The target was a PH domain-containing protein from Rhodococcus; the sequence used may represent a single domain of it.

Target sequence: MRLVTADDNFPLAGDADHEQASVWVEMLDREIDEVSAAIEKTEQKALAEHRVGAVDRARRFDAEVERLGAQLRELHRMRRNLTDRFS

The site lay on a helical surface that combined acidic, basic and nonpolar side chains. The binder was a 118-residue nanobody (VHH).

Starting sequence: EVQLVESGGGLVQPGGSLRLSCAASGFTLRNYEMSWVRQAPGKGLEWIGRIDIFGSTSYNPSLQSLVTISRDNSKNTLYLQMNSLRAEDTATYYCARHNHKNFEIDYWGQGTTVTVSS

All complexes were computer models, and the binding outcomes were predicted from them rather than measured. Each variant was compared with the baseline, the best design up to that point. Numbering runs sequentially along each chain and follows no antibody scheme. Target residues are labelled as such; all others belong to the nanobody.

## Variant 1: position 30

Serine in place of Arg30, in CDR1, was predicted to weaken binding. The arginine had formed a salt bridge with target Glu66, although it also lay near the like-charged target Arg73. The variant could not be placed reliably, but serine was probably too short to reach this part of the surface.

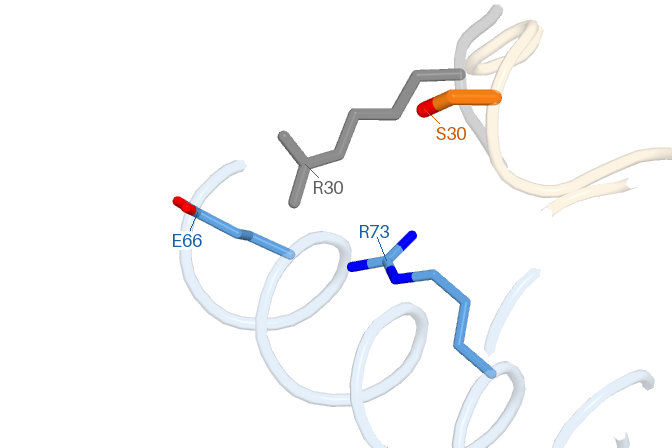
Serine (orange) in place of Arg30 (gray), with target Glu66 and Arg73 (blue). Throughout, dashed lines are the polar contacts of just the one model drawn; the text counts only contacts that most of the models share.

## Variant 2: position 53

With aspartate in place of Ile53, in CDR2, predicted binding was reduced. Isoleucine had rested against target Leu72, Arg73 and His76. No dependable complex emerged, suggesting that a negative charge near target Arg73 could not make up for lost nonpolar packing.

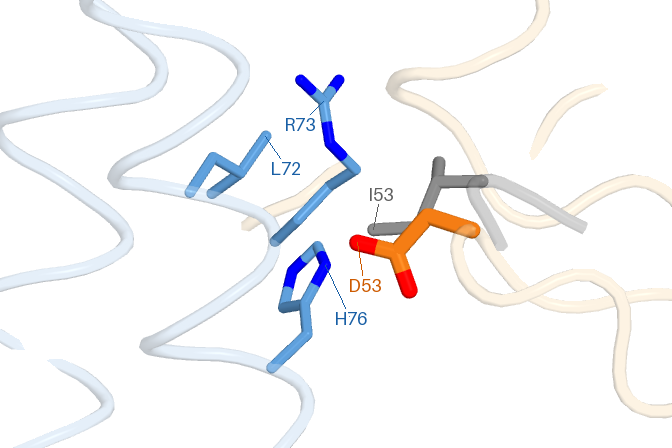
Aspartate in place of Ile53, with target Leu72, Arg73 and His76.

## Variant 3: position 53

Tyrosine in place of Ile53 reduced predicted binding. Its contacts were uncertain. Although tyrosine offers ample packing surface, its long, flat ring may have fitted poorly where the compact isoleucine met target Leu72, Arg73 and His76.

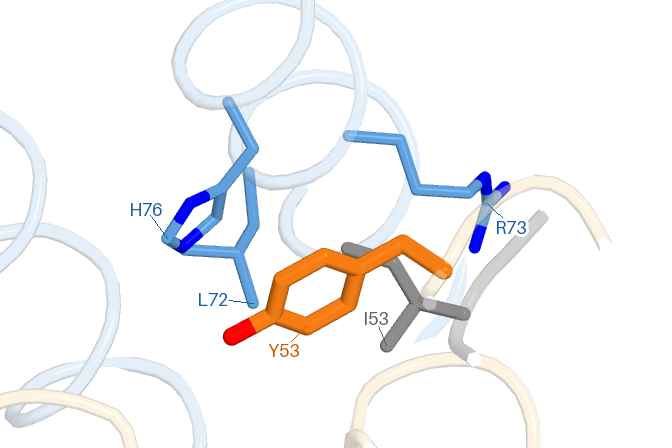
Tyrosine in place of Ile53, beside target Leu72, Arg73 and His76.

## Variant 4: position 31

Serine in place of Asn31, in CDR1, was predicted to weaken binding. Asparagine had hydrogen-bonded to target Arg73. The new geometry was unresolved, but the shorter serine plausibly lost that bond while offering little in exchange.

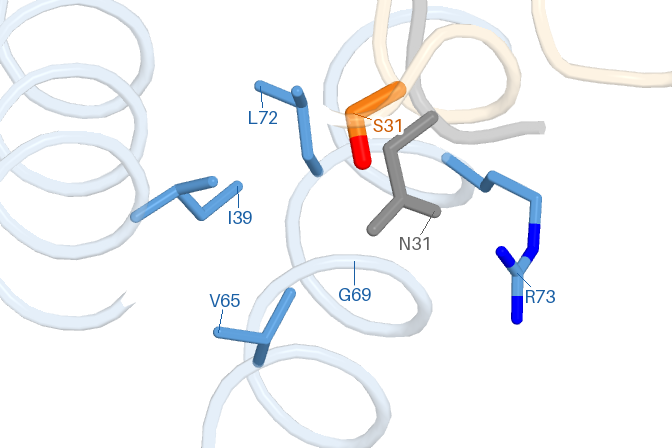
Serine in place of Asn31, with target Ile39, Val65, Gly69, Leu72 and Arg73.

## Variant 5: position 53

For arginine in place of Ile53, predicted binding was reduced. Modelling gave no trustworthy arrangement, though a positive charge beside target Arg73 would be unfavorable. Together, the aspartate, tyrosine and arginine results suggested that this patch suited a compact, nonpolar side chain.

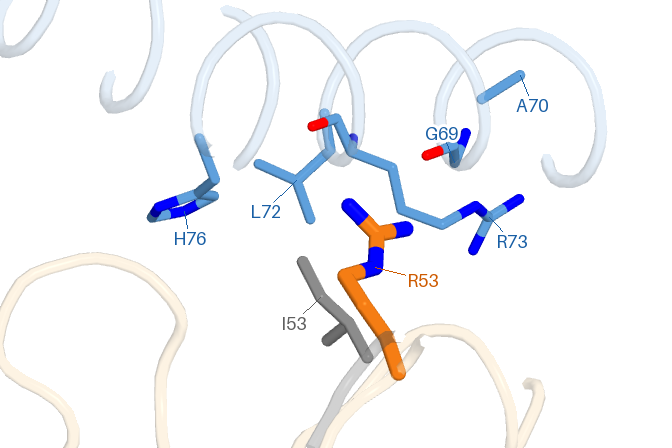
Arginine in place of Ile53, overlaid on the baseline pose, with target Gly69, Ala70, Leu72, Arg73 and His76.

## Variant 6: position 30

Tryptophan in place of Arg30 left predicted binding essentially unchanged, and arginine was retained. The salt bridge to target Glu66 disappeared, as did the like-charge pairing with target Arg73, and a backbone hydrogen bond to the latter formed. These effects may have cancelled. Given the serine result, side-chain size appeared to matter more here than charge.

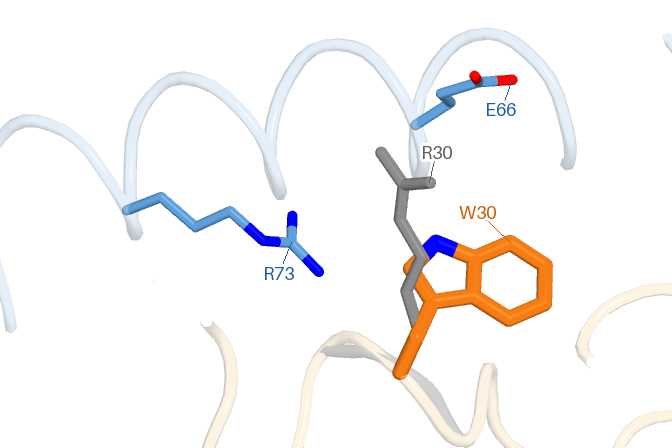
Tryptophan in place of Arg30, near target Glu66 and Arg73.

## Variant 7: position 32

Lysine in place of Tyr32, in CDR1, was predicted to weaken binding. Tyrosine had both lain against target Glu43 and hydrogen-bonded to it. Lysine could in principle pair with that carboxylate, yet no well-defined complex resulted. A flexible chain ending in one amine apparently could not replace the ring and its hydroxyl.

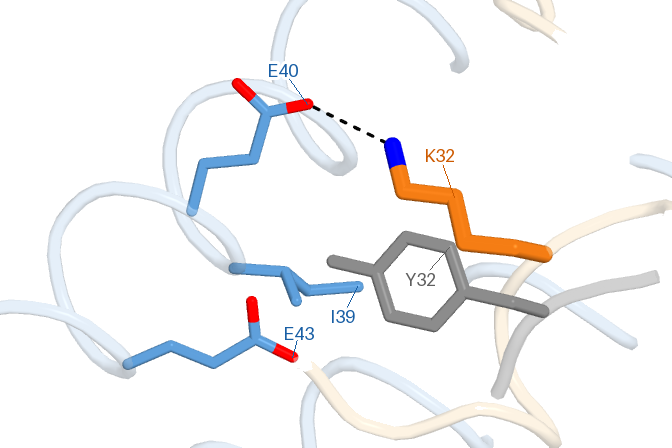
Lysine in place of Tyr32, with target Ile39, Glu40 and Glu43.

## Variant 8: position 54

With asparagine in place of Phe54, in CDR2, predicted binding was reduced. The phenyl ring had contacted target Arg73, Arg77 and Arg80, whose long chains and flat, cationic ends make good partners for aromatics. Asparagine's placement was uncertain, but a small amide would probably cover little of that surface.

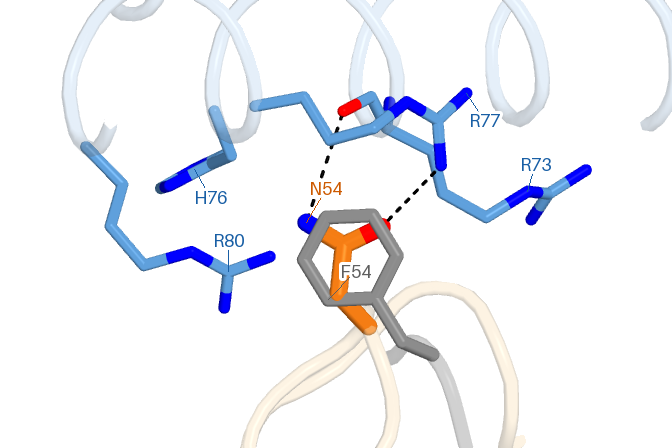
Asparagine in place of Phe54, with target Arg73, His76, Arg77 and Arg80.

## Variant 9: position 27

Aspartate in place of Phe27, in CDR1, reduced predicted binding. Phenylalanine had only grazed target Glu43, and the variant lacked a reliable model, so the contacts did not explain the result. Repulsion from that glutamate or lost internal support for the loop were both possible.

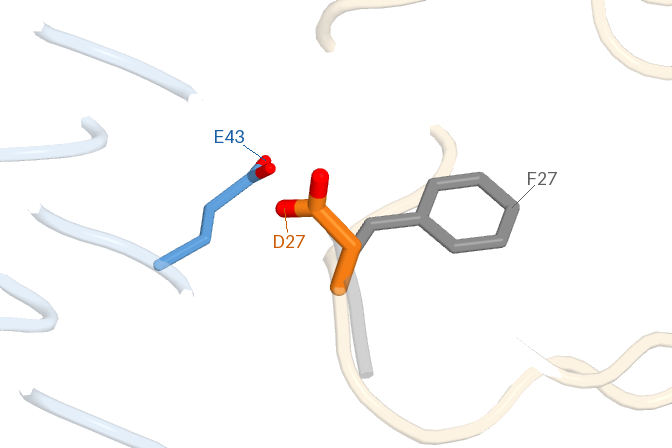
Aspartate in place of Phe27, overlaid on the baseline pose, with target Glu43.

## Variant 10: position 52

Tryptophan in place of Asp52, in CDR2, was predicted to weaken binding. Aspartate had made only marginal contact with target Arg80, and the new contacts could not be assigned, leaving the cause unclear. The bulky indole may have displaced the neighboring Ile53 and Phe54.

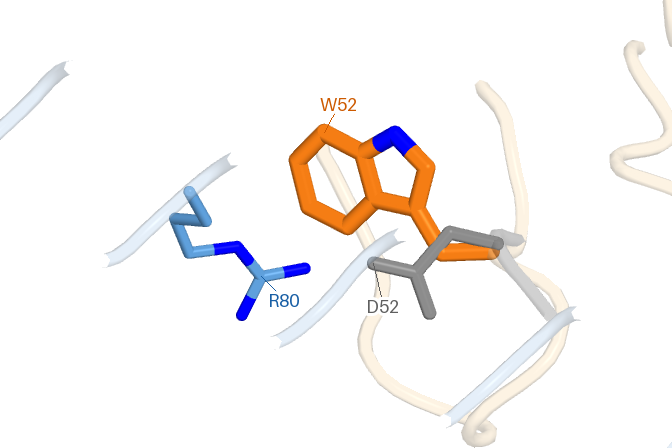
Tryptophan in place of Asp52, overlaid on the baseline pose, with target Arg80.

## Variant 11: position 31

With valine in place of Asn31, predicted binding was improved, and this variant became the baseline. The hydrogen bond to target Arg73 gave way to packing against target Val65 and Gly69. Glycine leaves a shallow hollow on a helix, which a small, branched hydrophobe plausibly filled better than an amide. Elsewhere, Thr28 gained contact with target Val65, while Ile53 lost contact with target Leu72.

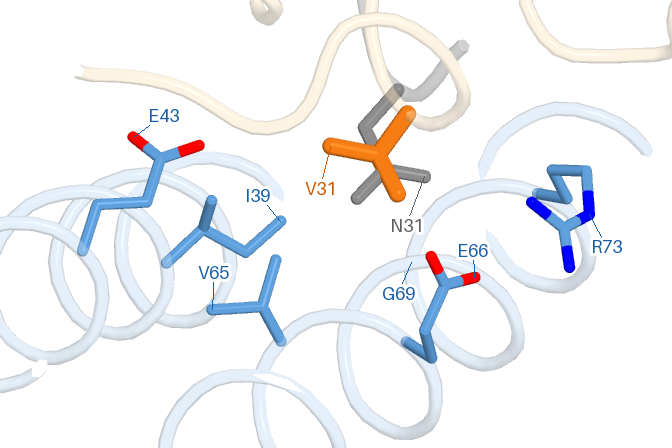
Valine in place of Asn31, with target Ile39, Glu43, Val65, Glu66, Gly69 and Arg73.

## Variant 12: position 103

Tyrosine in place of Phe103, in CDR3, greatly reduced predicted binding relative to the Val31 baseline. Phenylalanine had leaned against target His76, whereas the variant found no convincing orientation. Since tyrosine adds only a hydroxyl, that group may have lacked room or a hydrogen-bonding partner.

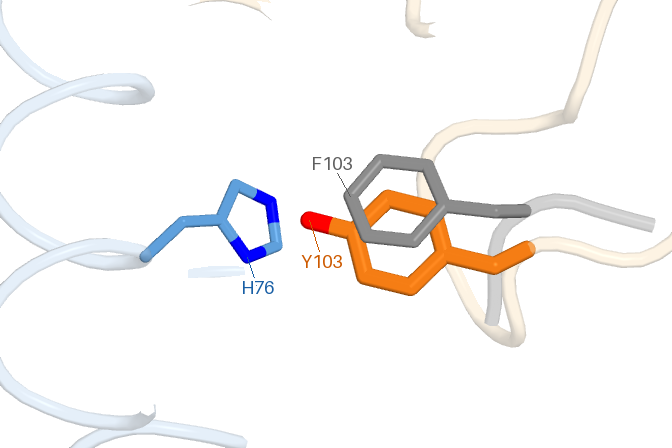
Tyrosine in place of Phe103, with target His76.

## Variant 13: position 103

Valine in place of Phe103 was predicted to weaken binding markedly. The complex was poorly defined. Valine preserved nonpolar character but was probably too short to reproduce the ring's contact with target His76.

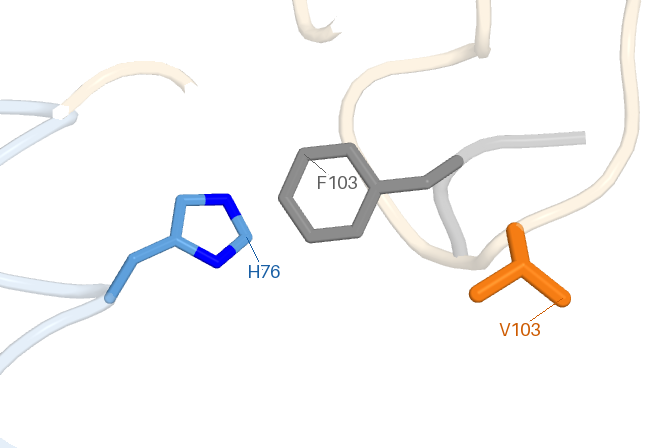
Valine in place of Phe103, beside target His76.

## Variant 14: position 103

For glutamine in place of Phe103, predicted binding was sharply reduced. No contacts could be assigned with confidence. Glutamine reaches farther than valine, but its flexible, polar side chain seemed a poor substitute for a rigid ring against target His76.

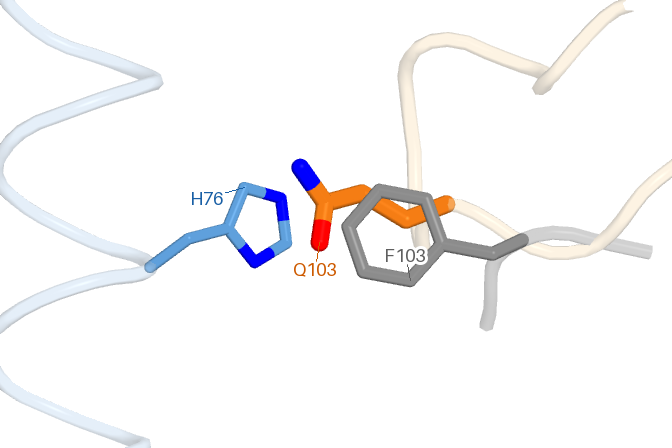
Glutamine in place of Phe103, near target His76.

## Variant 15: position 103

Serine in place of Phe103 caused a large reduction in predicted binding. It removed the ring that had met target His76 and left the binding mode uncertain. With the tyrosine, valine and glutamine results, this pointed to a need for both the shape and the nonpolar character of phenylalanine.

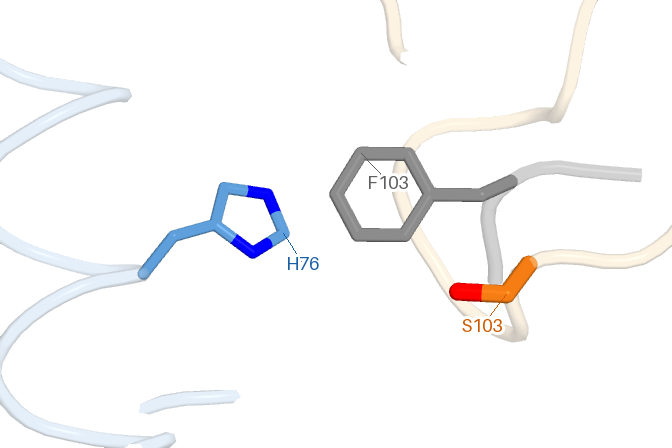
Serine in place of Phe103, with target His76.

## Variant 16: position 31

Histidine in place of Val31 was predicted to weaken binding severely. Valine had sat against target Val65 and Gly69, and no reliable arrangement was obtained without it. The imidazole was probably too large or too polar for so close an approach to the helix.

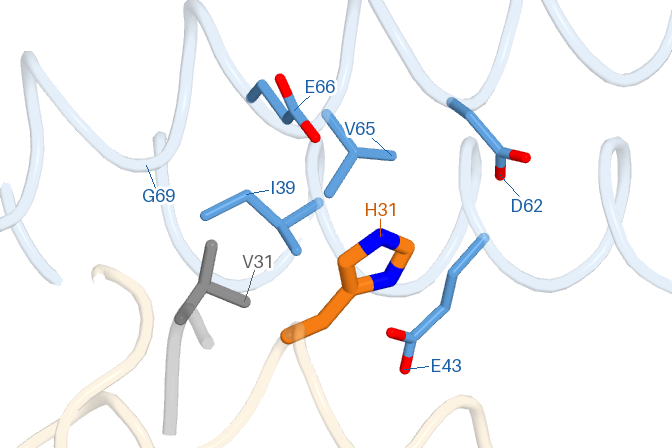
Histidine in place of Val31, with target Ile39, Glu43, Asp62, Val65, Glu66 and Gly69.

## Variant 17: position 31

With leucine in place of Val31, predicted binding was greatly reduced. The new contacts were unresolved. Leucine is also hydrophobic, but it is longer and branches farther from the backbone, so the fit against target Val65 and Gly69 appeared to depend on shape as well.

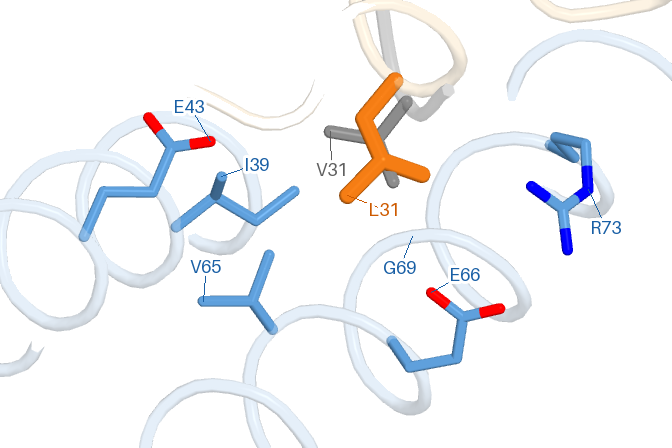
Leucine in place of Val31, with target Ile39, Glu43, Val65, Glu66, Gly69 and Arg73.

## Variant 18: position 100

Leucine in place of His100, in CDR3, was predicted to strengthen binding greatly, and the mutation joined Val31 in the baseline. Leucine gave up histidine's hydrogen bond to target Ser36, but kept the packing against target Ser36, Ile39 and Leu72 and the backbone hydrogen bond to target His76. This largely nonpolar patch probably suited an aliphatic side chain, which is less costly to remove from water than an imidazole. Meanwhile, Val31 exchanged its contact with target Val65 for one with target Ile39.

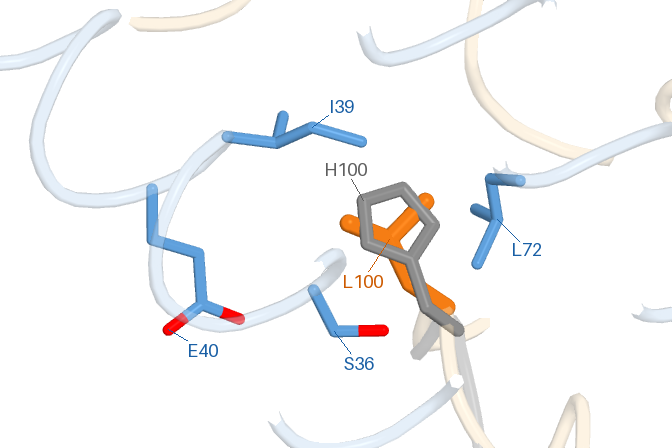
Leucine in place of His100, with target Ser36, Ile39, Glu40 and Leu72.

## Variant 19: position 32

Arginine in place of Tyr32 improved predicted binding and was carried forward. A salt bridge to target Glu43 replaced tyrosine's hydrogen bond and packing there, and Val31 shifted from target Ile39 back to target Val65. Lysine had reduced predicted binding at this position, so arginine's greater reach and planar guanidinium may have mattered beyond charge. However, lysine was tested on an earlier baseline, making the comparison indirect.

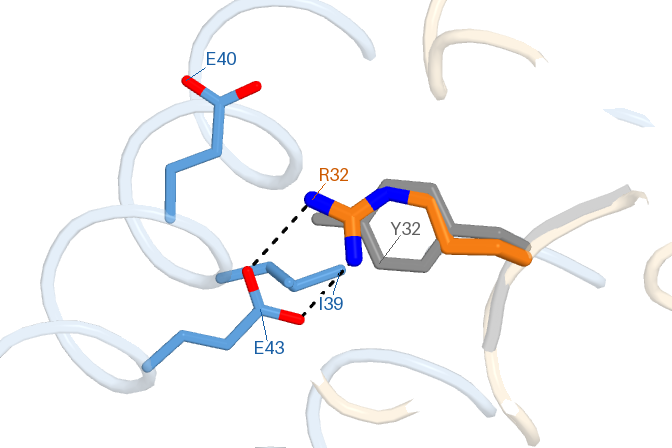
Arginine in place of Tyr32, with target Ile39, Glu40 and Glu43.

## Final design and target preferences

The highest-ranked design carried valine in place of Asn31, arginine in place of Tyr32 and leucine in place of His100. Its predicted binding was greatly improved over the start, and its interface was modelled with confidence.

Final sequence: EVQLVESGGGLVQPGGSLRLSCAASGFTLRVREMSWVRQAPGKGLEWIGRIDIFGSTSYNPSLQSLVTISRDNSKNTLYLQMNSLRAEDTATYYCARHNLKNFEIDYWGQGTTVTVSS

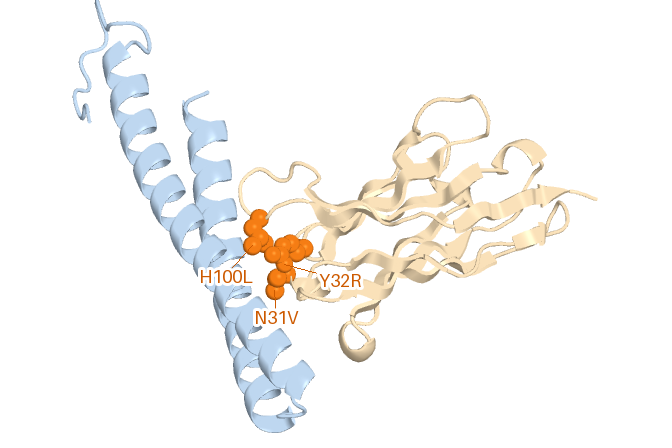
The final complex, with the target in pale blue, the nanobody in pale orange and side chains that differ from the start as orange spheres.

The predictions favored closely fitted nonpolar side chains: Leu100 against target Ser36, Ile39 and Leu72; the small, branched Val31 against target Val65 and Gly69; and Ile53 against target Arg73 and His76. They also favored phenyl rings, with Phe54 on target Arg73 and Arg77 and Phe103 on target His76.

Around these contacts, basic side chains met the target's acids. Arg32 paired with target Glu43, Arg30 with target Glu66, and Lys101 with target Asp33, although tryptophan served about equally well at position 30. Thr28 added a backbone hydrogen bond to target Glu43 and contact with target Val65. Neither Thr28 nor Lys101 was varied, so their importance remained untested.

The predictions most strongly disfavored replacing Phe103, even with tyrosine, and enlarging Val31. They also argued against polar residues at 31, charged or bulky residues at 53, small polar residues at 30 or 54, lysine at 32, aspartate at 27 and tryptophan at 52. Overall, they favored matching the shape of each patch, even at the cost of a hydrogen bond.